User: The target is a cold shock domain-containing protein from Actinomycetota: MGPIGLGVVVGFDEHAGYGTLRDDAGHEIFFHCTAIVDGSRTIETGTRVAFNITPGRRGDDEAGAVTALG

The starting design is an antibody Fv: VH: EVQLQESGPSLVKPSQTLSLTCSVTGDSITRNGWSWIRKFPGNKLEYMGYISFNGDTYYHPSLKSRISITRDTSKNQYYLQLNSVTTEDTATYYCARNGFDYWGQGTSVTVSS VL: DIVLTQSPATLSVTPGDSVSLSCRASQSVDVVLHWYQQKSHESPRLLIKYANQLVSGIPSRFSGSGSGTDFTLSINSVETEDFGMYFCQQLLSNPYTFGGGTKLEIK

Computed backbone of the complex, before any changes:
Amino acid sequence: MGPIGLGVVVGFDEHAGYGTLRDDAGHEIFFHCTAIVDGSRTIETGTRVAFNITPGRRGDDEAGAVTALG
Amino acid sequence: EVQLQESGPSLVKPSQTLSLTCSVTGDSITRNGWSWIRKFPGNKLEYMGYISFNGDTYYHPSLKSRISITRDTSKNQYYLQLNSVTTEDTATYYCARNGFDYWGQGTSVTVSS
Amino acid sequence: DIVLTQSPATLSVTPGDSVSLSCRASQSVDVVLHWYQQKSHESPRLLIKYANQLVSGIPSRFSGSGSGTDFTLSINSVETEDFGMYFCQQLLSNPYTFGGGTKLEIK
């Protein structure tokens, strides 16, 4: 596992405050809206992102430091 | 505010093991990744490796036979151990958070007989 | 390893000048390239992440551009506090690597 992954947001539920990205290897990874680094707590589907793998609340991996790349 | 501080000896003899501690405040070491970087005389920076949030490690290939990065989550500290040092390991050693947004002050280590 | 070549090695300028510092990668790093400033007796300070994203608290006279293999750090109207070393770093592929640095010094 590298410290920085690349992917694309494939789903985001603004009401529930979470989403899913797909990394370059095709793995889907959960992220909470608080992981979005710009502080907006929202992100459009299709946005290209950089991220880190972090521990989830129940021990599952999730994406942290989710950063839109433009 | 996240703060990192390196500690350890400033002078180590050749063939000995260099051991450094990074003390972290303002963040939990189990919620992020943590790196060691060194700066040689002449301003050359080298990424040495990291320990991830779950304790997995990555080491620079040139150091892999001599380096160990570990942590103590109860003390919120992580550690560098570099075995069999030579004068070529003389450098300023930095700890840094993944993303490299927070760095320690650096600690100067001289390897000399 | 991905080699980052920074040029020029030294850039001598008068405060108020605008400057551009180059970082070239031996293979594509996409946009996963950061810029750092390091002043004498200080640790590195992250200026720009992901090629062009200004870090909070960094003056707006700093900007970054580029993707792939060619990257530029620009300083519009250099101030006396800007003199020091500047490094680029790629974080796409392990081992992460730094450029050799550009020294920005007073003319």

How does it sit on the target?

Advisor: The structures and binding effects described here are all computed, not measured. Numbering runs sequentially along each chain, without an antibody scheme.

The Fv gathers around the target's N-terminus. VH Y50 hydrogen-bonds to the backbone of target M1 and, with VH N98 and VL Y96, surrounds P3. VL L91 meets target I4, VL V32 meets L6, and VL V31 meets L69. VL Y50 lies across target I4, A50, T67 and L69, while VH F53 covers the strand residues I53, T54 and P55. VL D30 forms a salt bridge with target R48, and VL Q53 hydrogen-bonds to the backbone of A68.

User: What does VL V31I do in the first round?

Advisor: It is predicted to bind far more weakly, so the starting design remains the current lead. This CDR-L1 valine rests against target L69, and with isoleucine no reliable binding arrangement emerges. One extra carbon may be too much for a snug site.

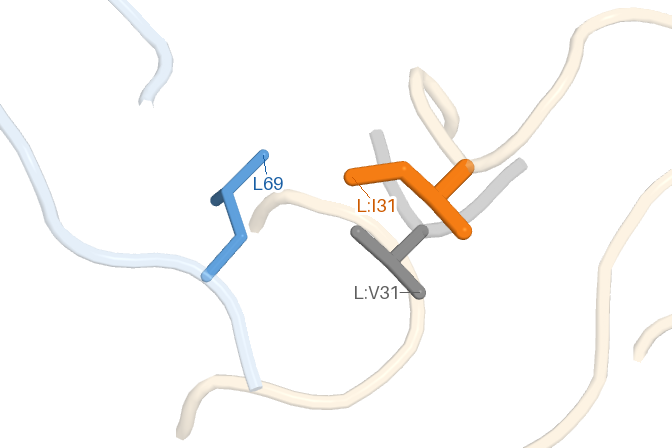
VL V31I beside target L69, with the old side chain gray, the new one orange and the target blue. These views use one predicted model apiece and draw its polar contacts as dashes; some don't hold up in repeat predictions, and the text doesn't count them.

User: And VL Y96T, in CDR-L3?

Advisor: This is a better predicted binder and becomes the current lead. The tyrosine leans on target P3, whereas threonine makes no lasting contact. VH Y50 also loses P3, but VL L92 gains target L6. Removing the ring may let the target settle differently against CDR-L3.

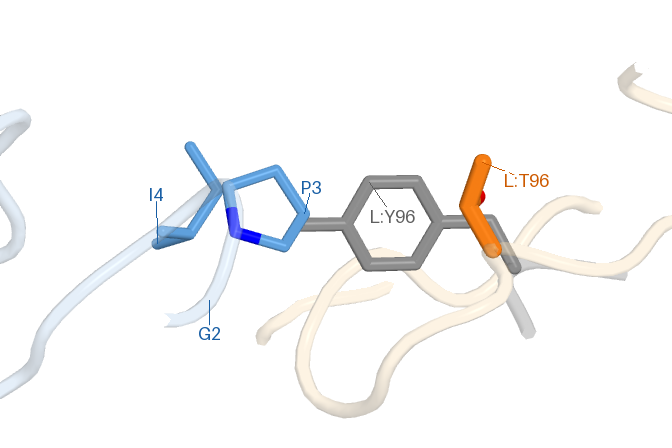
VL Y96T with target G2, P3 and I4.

User: What about VL V32Y?

Advisor: The modelled interaction gets much weaker. The CDR-L1 valine offers a compact nonpolar partner for target L6, and the tyrosine variant cannot be placed dependably. The ring probably needs more room than there is.

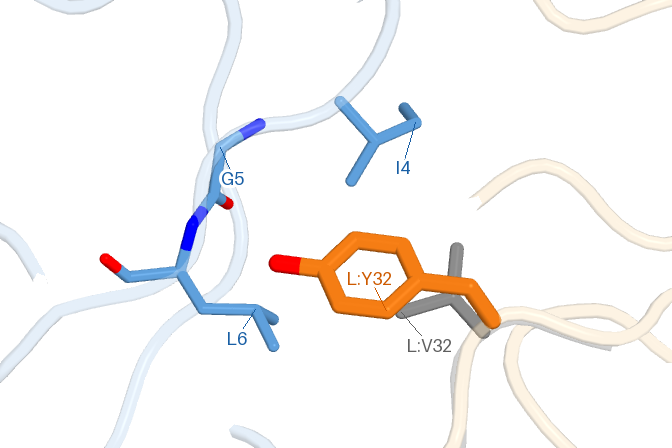
VL V32Y laid onto the earlier design's pose, with target I4, G5 and L6.

User: How does VL Y50V fare?

Advisor: It underperforms badly in silico. In the current lead, this CDR-L2 tyrosine spans target A50, T67 and L69. With valine the pose becomes uncertain, plausibly because a short side chain cannot cover that patch.

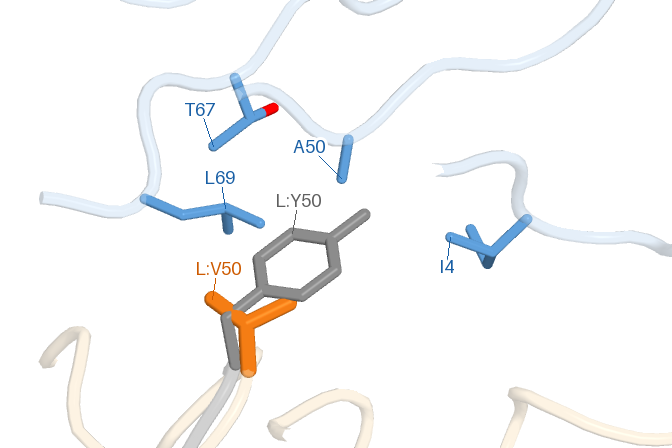
VL Y50V laid onto the earlier design's pose, with target I4, A50, T67 and L69.

User: What happens with VH R31N, G33A and S52D together?

Advisor: The design is predicted to bind more tightly, and all three carry forward. None of these CDR-H1 and CDR-H2 positions holds a sustained target contact before or after, so contacts do not explain the gain. Charge or loop shape could matter, but no single replacement can be credited.

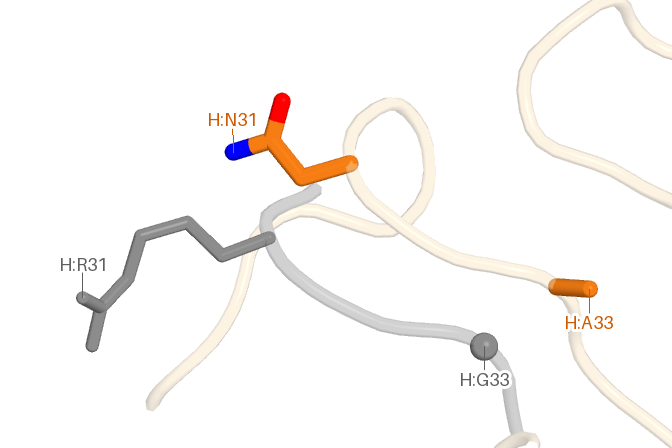
VH R31N and G33A, with no target residue near enough to draw.

User: And VH G99N, in CDR-H3?

Advisor: The modelled interaction gets stronger, making this the current lead. Glycine has no regular contact, while asparagine grazes target I4 and N52. More changes in CDR-L3: VL L91 gains target P3, VL L92 forms a backbone-to-backbone hydrogen bond with G2, and VL N94 settles against G2. The benefit may be indirect, through better seating of the target's N-terminus.

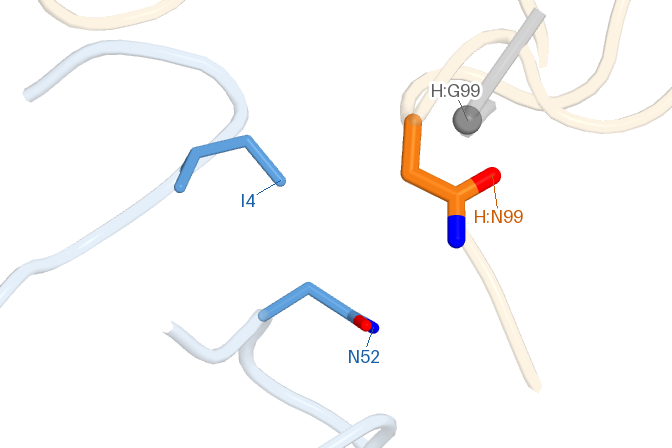
VH G99N with target I4 and N52.

User: What does VL L91F do?

Advisor: It yields a much poorer predicted binder. The CDR-L3 leucine touches target P3 and I4, and its backbone hydrogen-bonds to that of I4. Phenylalanine keeps only the nonpolar contact with I4. VL Y50 also loses I4, and VL T96 loses the contact it has by now made with P3. The ring seems to push the N-terminal segment out of position.

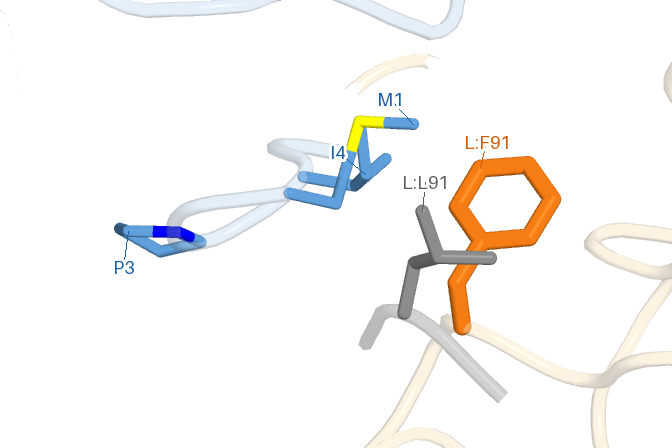
VL L91F with target M1, P3 and I4.

User: How about VH F53L, in CDR-H2?

Advisor: It is predicted to bind more weakly. Leucine retains target T54 and P55 but gives up I53, suggesting that the broad ring covers this strand better. VL N94 gains target P3 but loses its hydrogen bond to the M1 backbone, and VL L91 and T96 both lose P3.

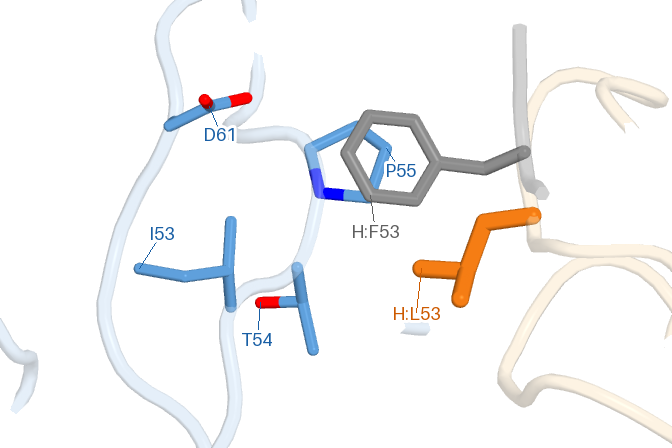
VH F53L with target I53, T54, P55 and D61.

User: What comes of combining VL Y50F, L92Y and N94D?

Advisor: The combination falls far behind the current lead in silico. VL F50 keeps the tyrosine's contacts. VL Y92 still meets target L6 but lacks the backbone bond to G2. VL D94 hydrogen-bonds to the backbones of target M1 and G2, where asparagine bonds to M1 and rests against G2. VL L91 also loses its backbone bond to target I4. Disrupted backbone pairing is a plausible cause, though this round cannot single out a replacement.

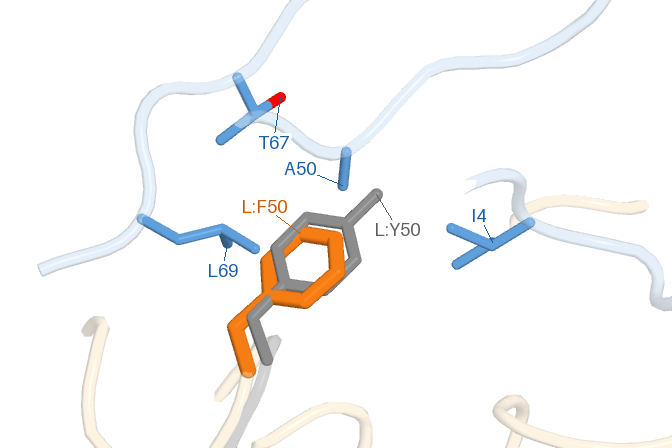
VL Y50F with target I4, A50, T67 and L69.

User: And VH F100L?

Advisor: Predicted binding is much weaker. This CDR-H3 phenylalanine only brushes target P3, and leucine has no persistent contact. VH Y50 gains hydrogen bonds to the target's M1 and G2 backbone, but VL L91 loses P3, and VL L92 and N94 lose their bonds to G2 and M1, respectively. The ring may support the site that holds the N-terminus.

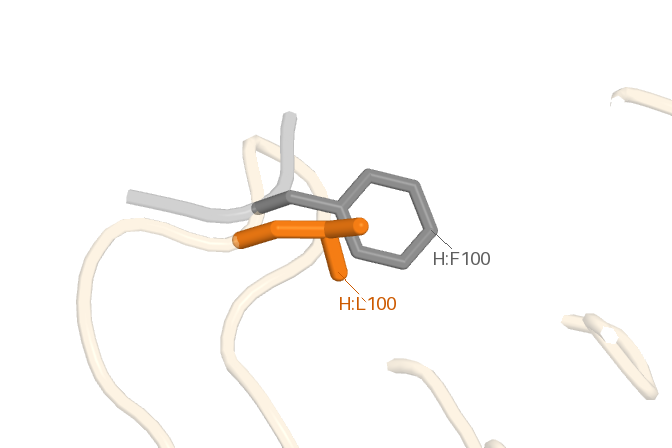
VH F100L with the old binder laid onto the new pose and no target residue near enough to draw.

User: What about VH F53T with VL V32W and T96F?

Advisor: This is a far poorer predicted binder, with no trustworthy pose. In the current lead, VH F53 covers target I53 to P55, VL V32 meets I4 and L6, and VL T96 meets P3. Removing one ring and adding two could both uncover the strand and crowd the N-terminus, but the effects cannot be separated.

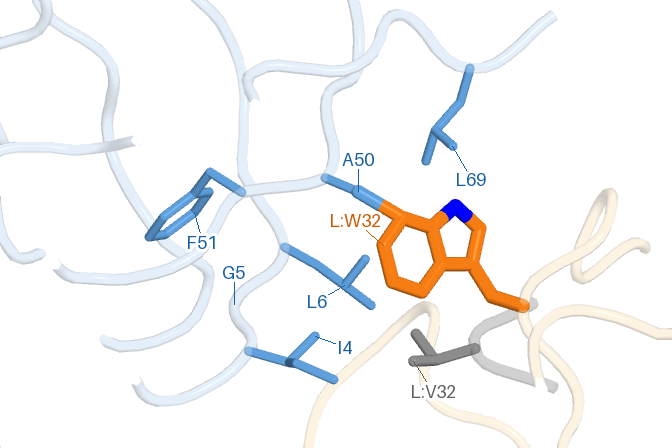
VL V32W with target I4, G5, L6, A50, F51 and L69.

User: How does VH N32Y do?

Advisor: It underperforms in silico. The CDR-H1 asparagine lightly touches target N52 and T54, and tyrosine keeps no consistent contact. A small polar side chain may suit this polar edge better, though such faint contacts explain little.

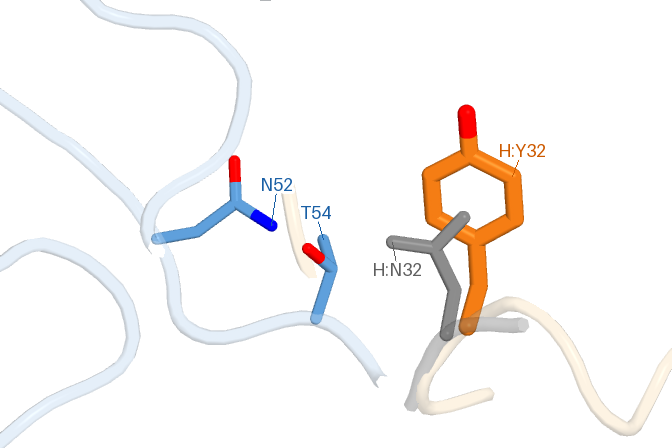
VH N32Y with target N52 and T54.

User: And VH N98F, in CDR-H3?

Advisor: The modelled interaction weakens sharply. Asparagine just skims target P3, and phenylalanine presses against it. However, VL L91 and T96 lose P3, and VL N94 loses its bond to the M1 backbone. The ring appears to gain its own contact at the expense of CDR-L3.

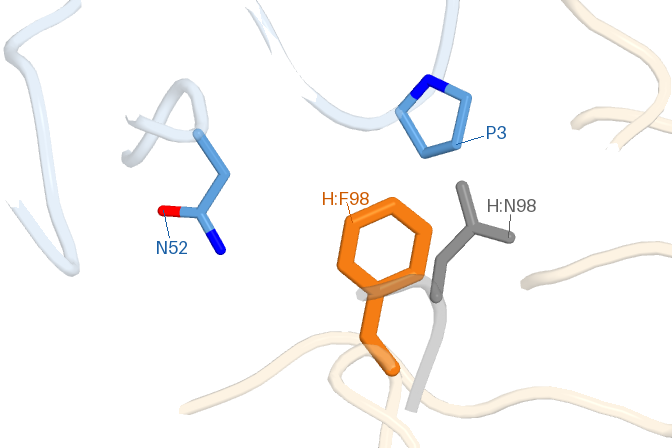
VH N98F with target P3 and N52.

User: What does VL Y50N do?

Advisor: It is predicted to bind far more weakly. Tyrosine covers target I4, A50, T67 and L69, while asparagine leaves the complex without a credible arrangement. Both valine and a small polar residue fare poorly here, which points to a need for a broad ring.

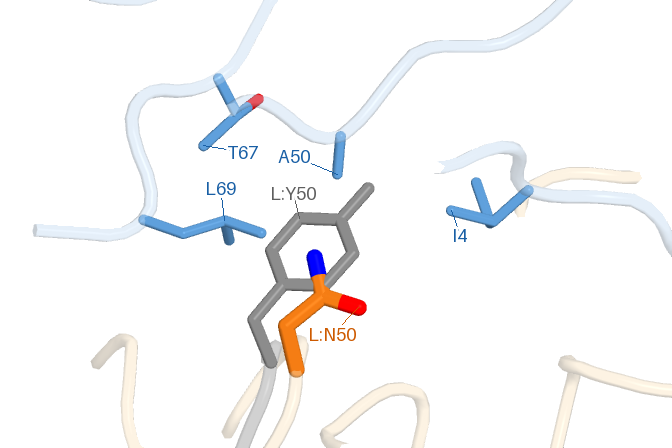
VL Y50N laid onto the earlier design's pose, with target I4, A50, T67 and L69.

User: And VH F53L with VL V31Y and L91R?

Advisor: The modelled interaction is much weaker, and the pose is unresolved. The original residues meet the target's I53 to P55 strand, L69, and the P3 and I4 pair, respectively. VH F53L already underperforms alone. Tyrosine may add crowding, and arginine would put charge against nonpolar residues, but their shares are unknown.

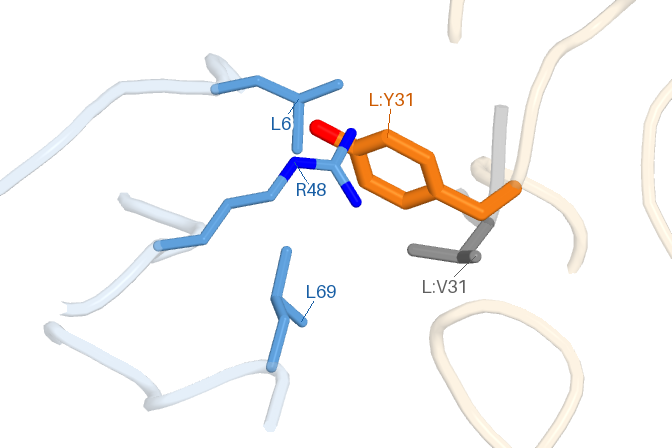
VL V31Y laid onto the earlier design's pose, with target L6, R48 and L69.

User: Which design comes out best overall?

Advisor: The one carrying VH R31N, G33A, S52D and G99N with VL Y96T. It is a far better predicted binder than the start, and its interface is modelled with confidence.

Its sequence is: VH: EVQLQESGPSLVKPSQTLSLTCSVTGDSITNNAWSWIRKFPGNKLEYMGYIDFNGDTYYHPSLKSRISITRDTSKNQYYLQLNSVTTEDTATYYCARNNFDYWGQGTSVTVSS VL: DIVLTQSPATLSVTPGDSVSLSCRASQSVDVVLHWYQQKSHESPRLLIKYANQLVSGIPSRFSGSGSGTDFTLSINSVETEDFGMYFCQQLLSNPTTFGGGTKLEIK

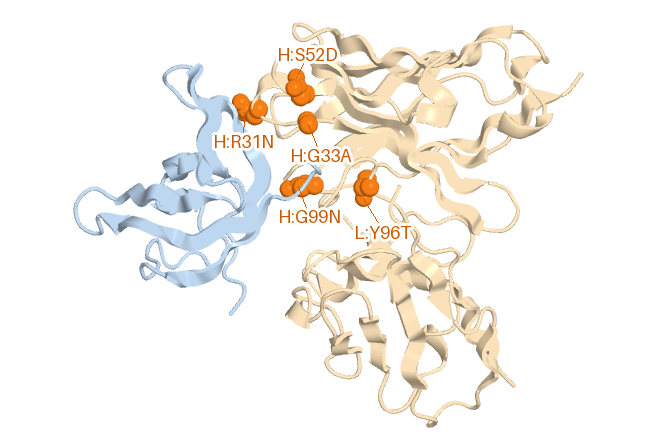
The whole final complex, with the target pale blue, the binder pale orange and side chains that differ from the start as orange spheres.

User: So what does this target want from a binder?

Advisor: The predictions favor holding its N-terminus along CDR-L3, with backbone hydrogen bonds from VL L91 to target I4, VL L92 to G2 and VL N94 to M1. Around target P3, they favor leucine at VL 91, threonine over tyrosine at VL 96, and asparagine at VH 98 and 99, with VH F100 as likely support.

They also favor aromatic rings at VL 50, over target I4, A50, T67 and L69, and at VH 53, over I53 to P55. Compact valines suit VL 31 and 32, beside target L69 and L6. The salt bridge from VL D30 to target R48 and the bond from VL Q53 to A68 persist, though no replacement tests them.

The changes to avoid, by these predictions, are shrinking the rings at VL 50, VH 53 or VH 100, enlarging the two valines, and adding rings at VL 91, VH 32 or VH 98. A new contact seems to be worth little if it unseats the target's N-terminus.